# Nanobody variants against a Mesorhizobium DUF4160 protein

The target is a DUF4160 domain-containing protein from Mesorhizobium.

Target sequence: MPTLKVLDGIKIQVFADDHNPPHFHALKGKYEVLIRIGSWNVLRGQMRRKDLDAVIAWANSHEEELRNEWTRLNG

Starting nanobody, numbered sequentially along the chain: EVQLVESGGGLVQPGRSLTLSCAASGFTISDYKVGWYRQAPGKQRELVAAIYYDSNGYADSVKGRFTISRDNAKNSIYLQMNSLRPEDTALYYCAAFSAYNAGRDYWGQGTQVTVSS

Backbone model:
Amino acid sequence: MPTLKVLDGIKIQVFADDHNPPHFHALKGKYEVLIRIGSWNVLRGQMRRKDLDAVIAWANSHEEELRNEWTRLNG
Amino acid sequence: EVQLVESGGGLVQPGRSLTLSCAASGFTISDYKVGWYRQAPGKQRELVAAIYYDSNGYADSVKGRFTISRDNAKNSIYLQMNSLRPEDTALYYCAAFSAYNAGRDYWGQGTQVTVSS
């Protein structure tokens, strides 16, 4: 399954068959954002500020998990 | 003008400690993902530690030895580096990133840490 974590209704996902730079997706309702692993800048899409802040805070403390999953699926 | 200025690097023996400091000006660090990155000769720049609000993240190679902290009143971040190893030898950069400013990254000039007998 591509979902690593559900955080207050936000699905955090890493997909196979994806391209550099390494990134993950966060989805809530109609909102989707692609976030670069490491720097956490938004590559594409948008999300409400409160939700984006929660996603980045979670990602910042779980960077190894995100990188390992990216490598497993795209390495 | 936005500036990040690192200090505190130096030559130390293995097993010793150093504290790096980064003073920010021209923006308020509390709204940014801020952190420390390092680059050894011939290698790519890598994350060491980062802070975003009350979330701290560390590279596995430094967990338990390095501690990132922030002082919002001084608009500064710090990296306490304990139990230093030769493998920690690198140029250490302070950086700041905003999710809300497309493409906006701020980097300092770097401070050299050399761990050698």
């Amino acid at each position: 399954m591509p979902t690593l974590k559900v955080l207050d209704g936000i699905k955090i996902q890493v997909f196979a068959d994806d391209h550099n730079p390494p990134h993950f997706h966060a989805l809530k309702g109609k909102y989707e954002v692609l976030i670069r692993i490491g720097s956490w800048n938004v590559l594409r899409g948008q999300m409400r500020r409160k939700d984006l802040d929660a996603v980045i805070a979670w990602a910042n403390s779980h960077e190894e998990e995100l990188r390992n999953e990216w490598t497993r699926l795209n390495g | 003008e936005v500036q990040l200025v690192e200090s505190g690097g130096g030559l130390v023996q293995p097993g010793r400690s150093l504290t790096l400091s980064c003073a920010a000006s021209g923006f308020t660090i509390s709204d940014y993902k801020v952190g420390w990155y390092r680059q050894a000769p011939g290698k790519q720049r890598e994350l060491v530690a980062a802070i975003y609000y009350d979330s701290n993240g560390y590279a596995d190679s430094v967990k338990g030895r390095f501690t990132i902290s922030r002082d919002n009143a001084k608009n500064s971040i710090y990296l306490q580096m304990n139990s230093l190893r030769p493998e920690d030898t690198a140029l250490y950069y302070c950086a700041a990133f905003s999710a809300y400013n497309a493409g906006r990254d701020y980097w300092g000039q770097g401070t050299q840490v050399t761990v050698s007998s």

All structures and binding changes described here are computational predictions, and none has been confirmed by measurement.

## CDR3 and CDR1 beside the target's loop

Is binding tighter or looser after the binder swaps S98N and N101Q? Tighter, by prediction. Neither CDR3 residue starts with a steady contact. Afterwards N98 grazes target S39 and N41, while Q101 still has no partner. Binder Y52 also loses its hydrogen bond to target D53 and its packing against A57. These contacts do not readily explain the gain, and neither swap can be credited alone. Both are kept, and this variant becomes the parent sequence, the best design so far and the base for further swaps.

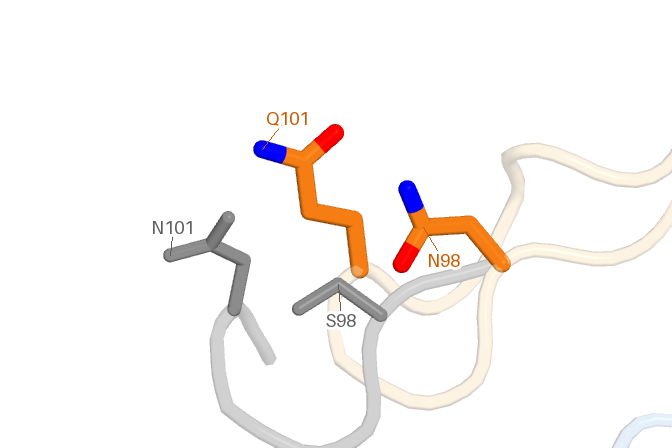
The S98N and N101Q swaps, with old side chains gray and new ones orange; target residues, blue in close-ups, are too distant to be drawn here. Throughout, dashed lines are the polar contacts of just the one model drawn; a bond that most other predictions lack is treated as absent in the text.

Would the K33S variant be a stronger or a weaker candidate for binding the target? Far weaker, the prediction suggests. Binder K33, in CDR1, hydrogen-bonds to the backbone of target G38, lies against W40 and forms a salt bridge with E63. With serine, the binder cannot be placed reliably on the target. A short, neutral side chain presumably lacks both the reach and the charge for this job, so lysine stays.

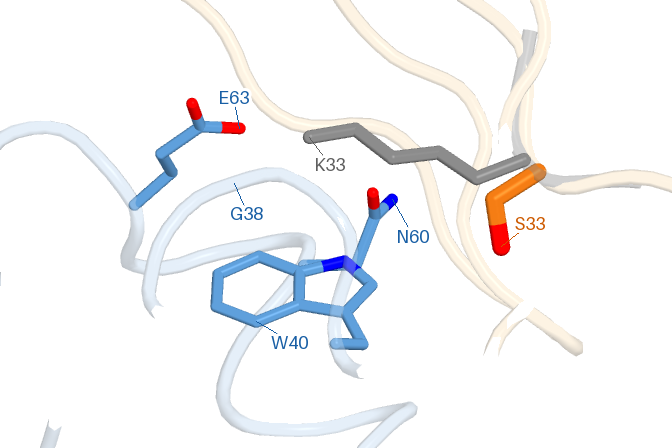
K33S laid onto the parent's pose, with target G38, W40, N60 and E63.

## The target's helical face and the middle of CDR3

Does A59S hurt or help binding? Neither, as modelled. This CDR2 position only brushes target E64, whether it holds alanine or serine. The added hydroxyl appears to find no useful partner, and the parent sequence keeps A59.

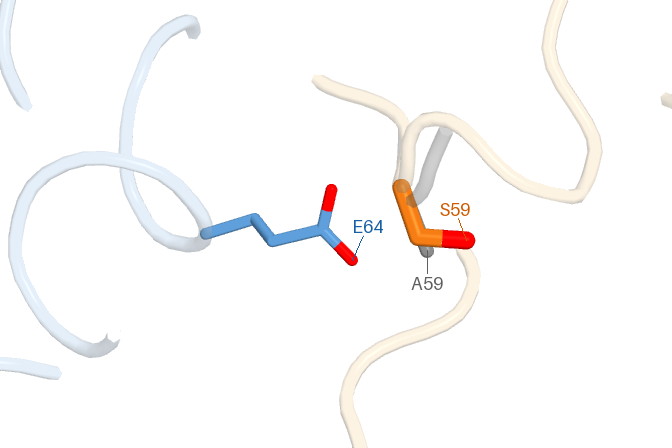
A59S beside target E64.

What effect does S55Q have on affinity? Predicted affinity falls sharply. Binder S55, in CDR2, nestles against the helical target residues A57 and N60. It hydrogen-bonds to the backbone of A57, and to N60 through both its side chain and its own backbone. Glutamine is also polar, but probably too long for such close bonding. The variant has no dependable binding mode and is set aside.

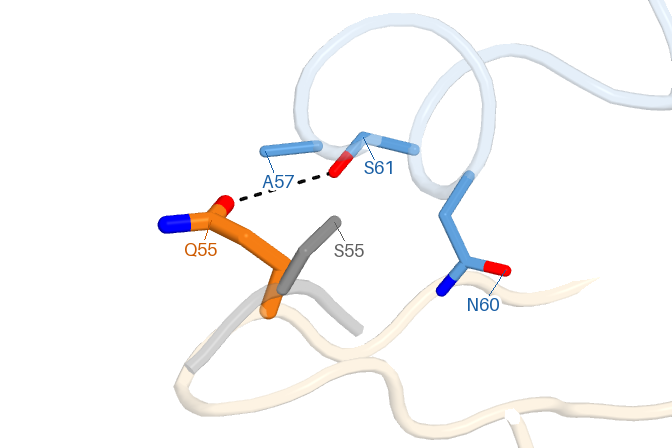
S55Q with target A57, N60 and S61.

Tighter or looser binding after Y100Q? Much tighter, in the computed result. Binder Y100, in CDR3, hydrogen-bonds to target R49 and D53 and leans on R49. Glutamine gives these up and merely skims target N41, while binder K33 gains packing against target G38. The contacts alone do not account for so large a gain, though the bulky ring may have kept the binder from seating well. Q100 joins the parent sequence.

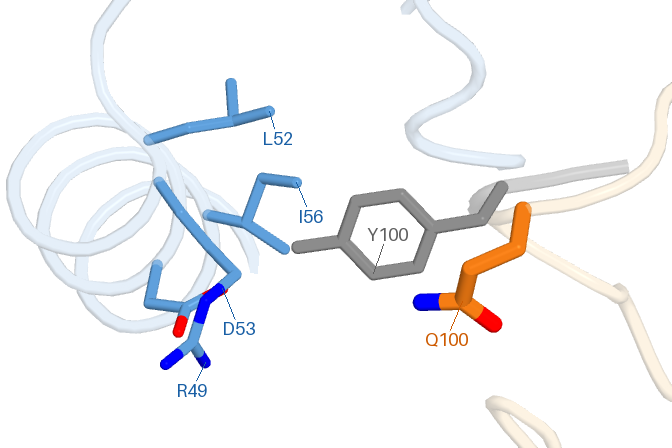
Y100Q with target R49, L52, D53 and I56.

Is the S55I variant a stronger or a weaker candidate? Much weaker, by prediction. Isoleucine removes the hydroxyl that bonds to target A57 and N60, and puts a branched hydrocarbon where CDR2 meets the helix. No convincing complex emerges. Since polar glutamine also fares badly here, extra size is a plausible common cause. S55 remains.

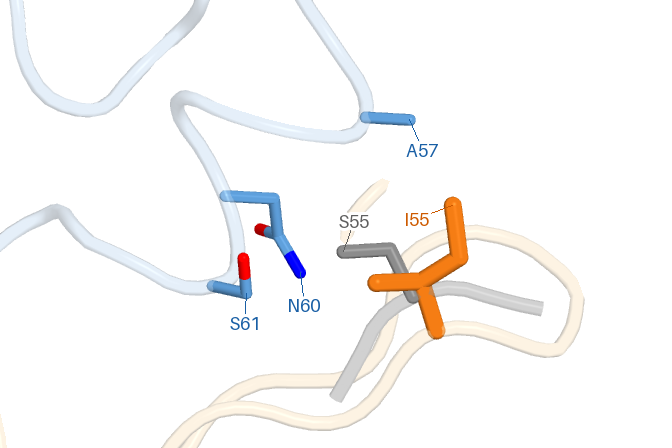
S55I laid onto the parent's pose, with target A57, N60 and S61.

Does A99V hurt or help binding? It is predicted to help. At this CDR3 position, alanine and valine both rest against target W40 and make a backbone hydrogen bond to N41. Valine's extra methyl groups may fit the tryptophan ring more snugly without disturbing that bond. In the binder's framework, Y37 also gains packing against target E63. V99 is carried forward.

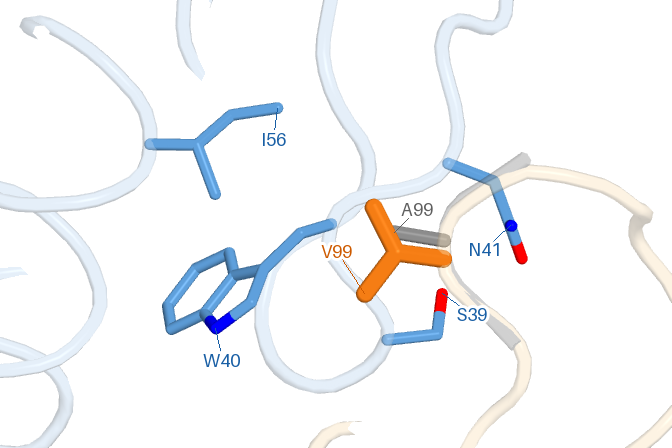
A99V with target S39, W40, N41 and I56.

## Around target N60 and E63

How does A50Q affect affinity? Computed affinity drops steeply. Binder A50, in CDR2, makes only glancing contact with target N60 and E63, yet the glutamine variant finds no reliable placement. Light contact need not mean spare room, and a longer side chain probably crowds this part of the interface. The parent sequence keeps alanine.

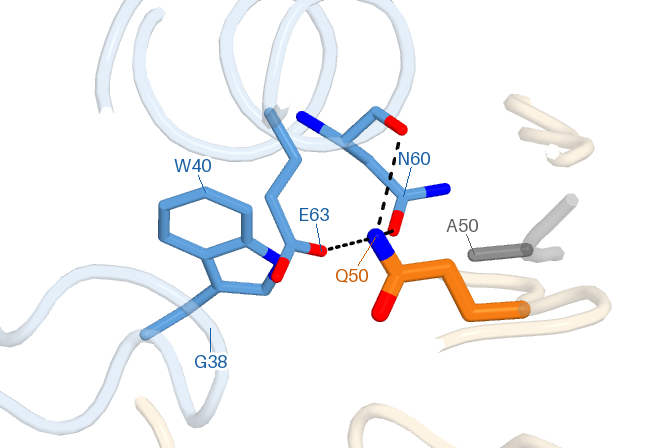
A50Q with target G38, W40, N60 and E63.

Is binding tighter or looser after G57Q? Far looser, as modelled. Binder G57, also in CDR2, just reaches target N60 and S61. With glutamine, the binder's position on the target becomes uncertain. Having no side chain may be what lets this stretch lie so near the helix. The swap is dropped.

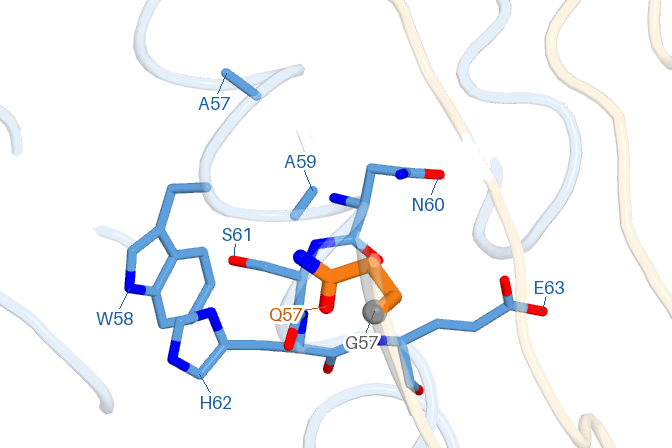
G57Q laid onto the parent's pose, with target residues A57 through E63.

Would G57N make a stronger or a weaker candidate? A far weaker one, the prediction says. Asparagine is shorter than glutamine and can adopt some of glycine's unusual backbone angles, but it too yields no trustworthy complex. Together the two variants suggest that the space beside target N60 and S61 is too narrow for an amide side chain. Glycine stays.

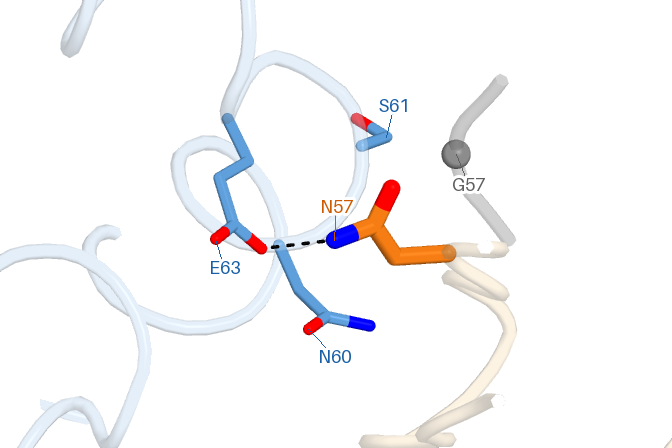
G57N with target N60, S61 and E63.

Does K33R hurt or help binding? It is predicted to hurt badly. In the parent sequence, K33 fits against target G38 and W40, bonds to the G38 backbone and pairs with E63. Arginine keeps the positive charge, yet the variant has no well-defined binding mode. Its broad, flat head may not fit where lysine's compact tip does. Taken with K33S, this suggests that the site depends on shape as well as charge, and lysine is retained.

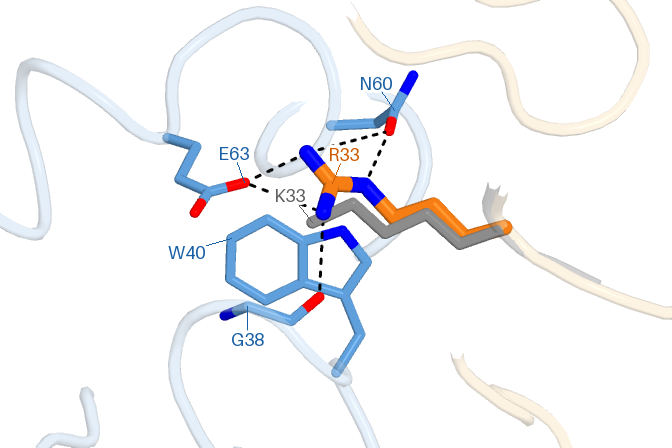
K33R with target G38, W40, N60 and E63.

What does Y52R do to affinity? Expected affinity decreases greatly. Binder Y52, in CDR2, lies against I56 and N60 on the target's helix. With arginine, no dependable arrangement is found. A flexible, charged side chain is probably a poor substitute for an aromatic ring over the nonpolar I56, and the parent sequence is unchanged.

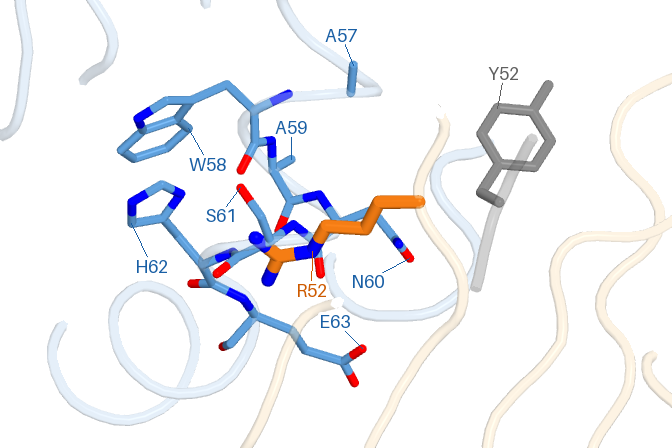
Y52R laid onto the parent's pose, with target residues A57 through E63.

## CDR3 along target S39 to N41

Tighter or looser binding after D105S? Looser, by prediction. Binder D105, in CDR3, lightly touches target S39, whereas serine holds no steady contact. Packing is also lost between binder Y37 and target E63, and between binder A102 and target N41. Aspartate may help position CDR3, which would let it matter despite so little direct contact. D105 stays.

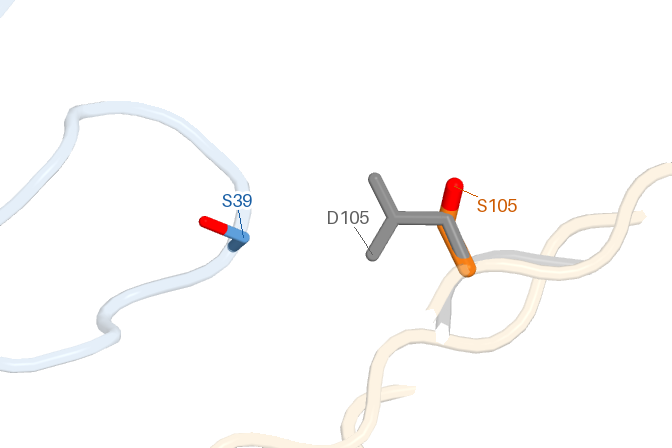
D105S near target S39.

Is a variant with both S55F and F97H a stronger or a weaker candidate? Far weaker, as computed. The CDR2 swap replaces the serine bonded to target A57 and N60 with a large ring, while the CDR3 swap makes the ring that meets target S39 smaller and more polar. The binder cannot be placed with confidence. The other swaps at position 55 make S55F a likely contributor, but this pair does not separate the effects. Neither swap is kept.

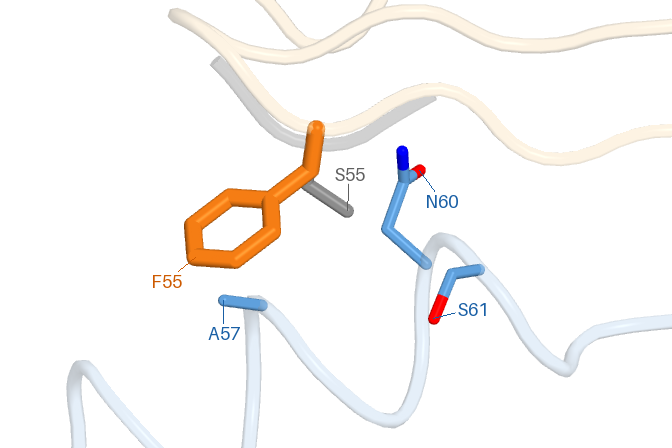
S55F laid onto the parent's pose, with target A57, N60 and S61.

Does F97T hurt or help binding? It hurts, according to the prediction. Threonine still lies against target S39, but binder K33 loses its packing with target G38 and W40, and binder Y37 loses its hydrogen bond to E63. A new backbone hydrogen bond from binder A50 to target N60 apparently does not compensate. The phenyl ring may brace neighbouring binder side chains, and it stays in the parent sequence.

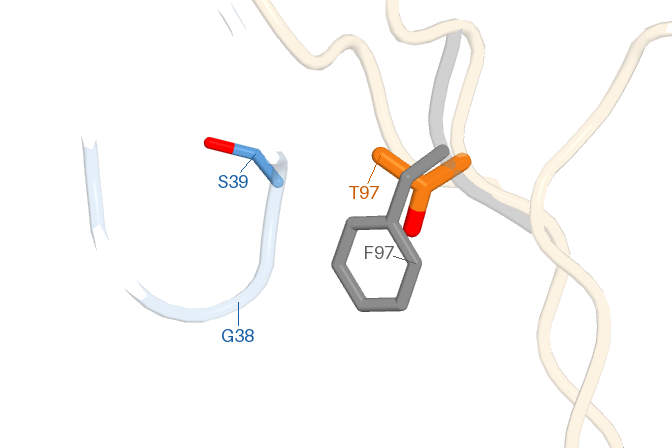
F97T with target G38 and S39.

What is the effect of V99W on affinity? Modelled affinity falls a long way. Tryptophan keeps the contact with target W40 and the backbone bond to N41, and reaches further to L52 and I56. However, binder K33 no longer fits against target G38, nor binder A102 against N41. The large ring may wedge the surfaces apart even as it touches more of the target. Valine, between alanine and tryptophan in size, is retained.

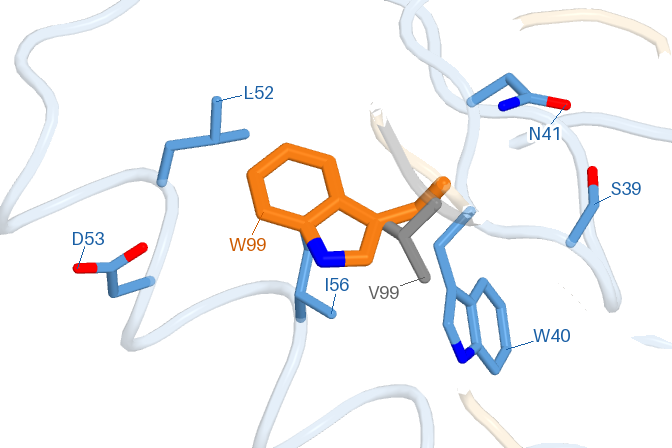
V99W with target W40, N41, L52 and I56 among the surrounding residues.

Is binding tighter or looser after A102M? Neither, really, in the prediction. Binder A102 rests on target N41, and methionine keeps that contact while extending to L43. There seems to be room at this CDR3 position, but the added contact may only offset the cost of ordering a flexible side chain. The swap is not carried forward.

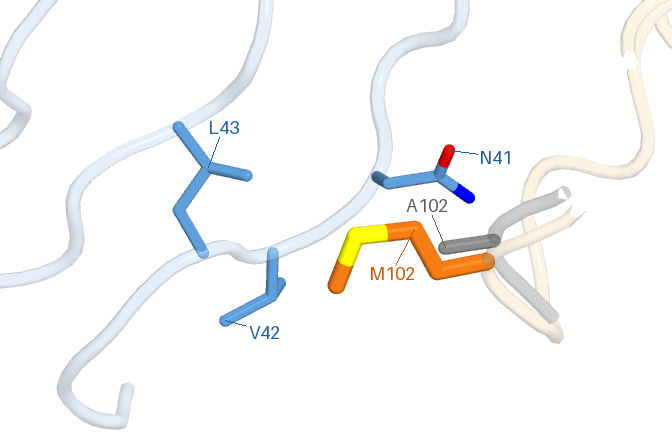
A102M with target N41, V42 and L43.

Would the D105H variant be a stronger or a weaker candidate? Weaker, it seems from the model. Histidine loses aspartate's faint contact with target S39, and binder K33 loses its packing against target G38. Since both a smaller and a larger replacement do worse, aspartate's charge or particular shape may support the CDR3 conformation. The parent sequence keeps D105.

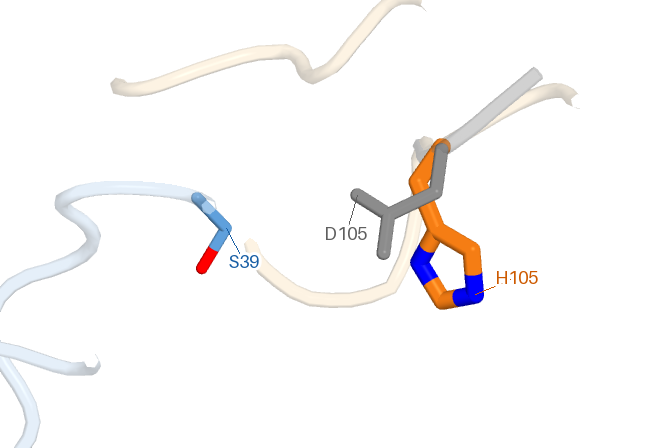
D105H near target S39.

## The whole interface

The best design overall carries S98N, A99V, Y100Q and N101Q, and it is predicted to bind far better than the starting nanobody.

Its sequence: EVQLVESGGGLVQPGRSLTLSCAASGFTISDYKVGWYRQAPGKQRELVAAIYYDSNGYADSVKGRFTISRDNAKNSIYLQMNSLRPEDTALYYCAAFNVQQAGRDYWGQGTQVTVSS

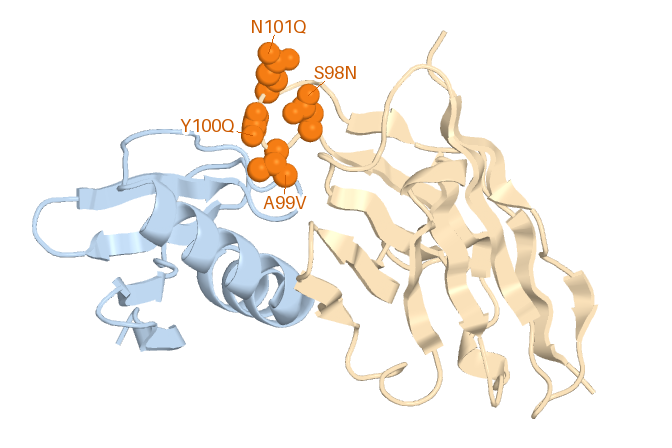
The whole final complex, with the target pale blue, the binder pale orange and the side chains that differ from the start as orange spheres.

What does this target want from a binder? The predictions favor a close fit to both its G38 to N41 loop and its helical surface from I56 to E64. Binder K33 links the two, engaging target G38 and W40 while pairing with E63, and neither serine nor arginine can replace it. Framework residues Y37 and L47 also meet target E63, and binder D60 makes a backbone hydrogen bond to target E64 despite their like charges.

Along the helix, the predictions favor an aromatic ring at binder position 52 and small residues nearby: alanine at 50, a hydrogen-bonding serine at 55 and glycine at 57. Along the loop, they favor phenylalanine at binder position 97 against target S39 and a modest hydrophobic side chain at 99 against W40, with the backbones of 98 and 99 bonded to target N41. Glutamine is preferred to tyrosine at binder position 100, and aspartate at 105 is worth keeping. Positions 59 and 102 tolerate the swaps tried without benefiting.

The predictions argue against adding bulk where CDR2 meets the helix, oversizing position 99, and giving up the rings at 52 or 97. They also caution against judging a side chain by how much of the target it touches, since its effect on its neighbours' fit appears to matter as much.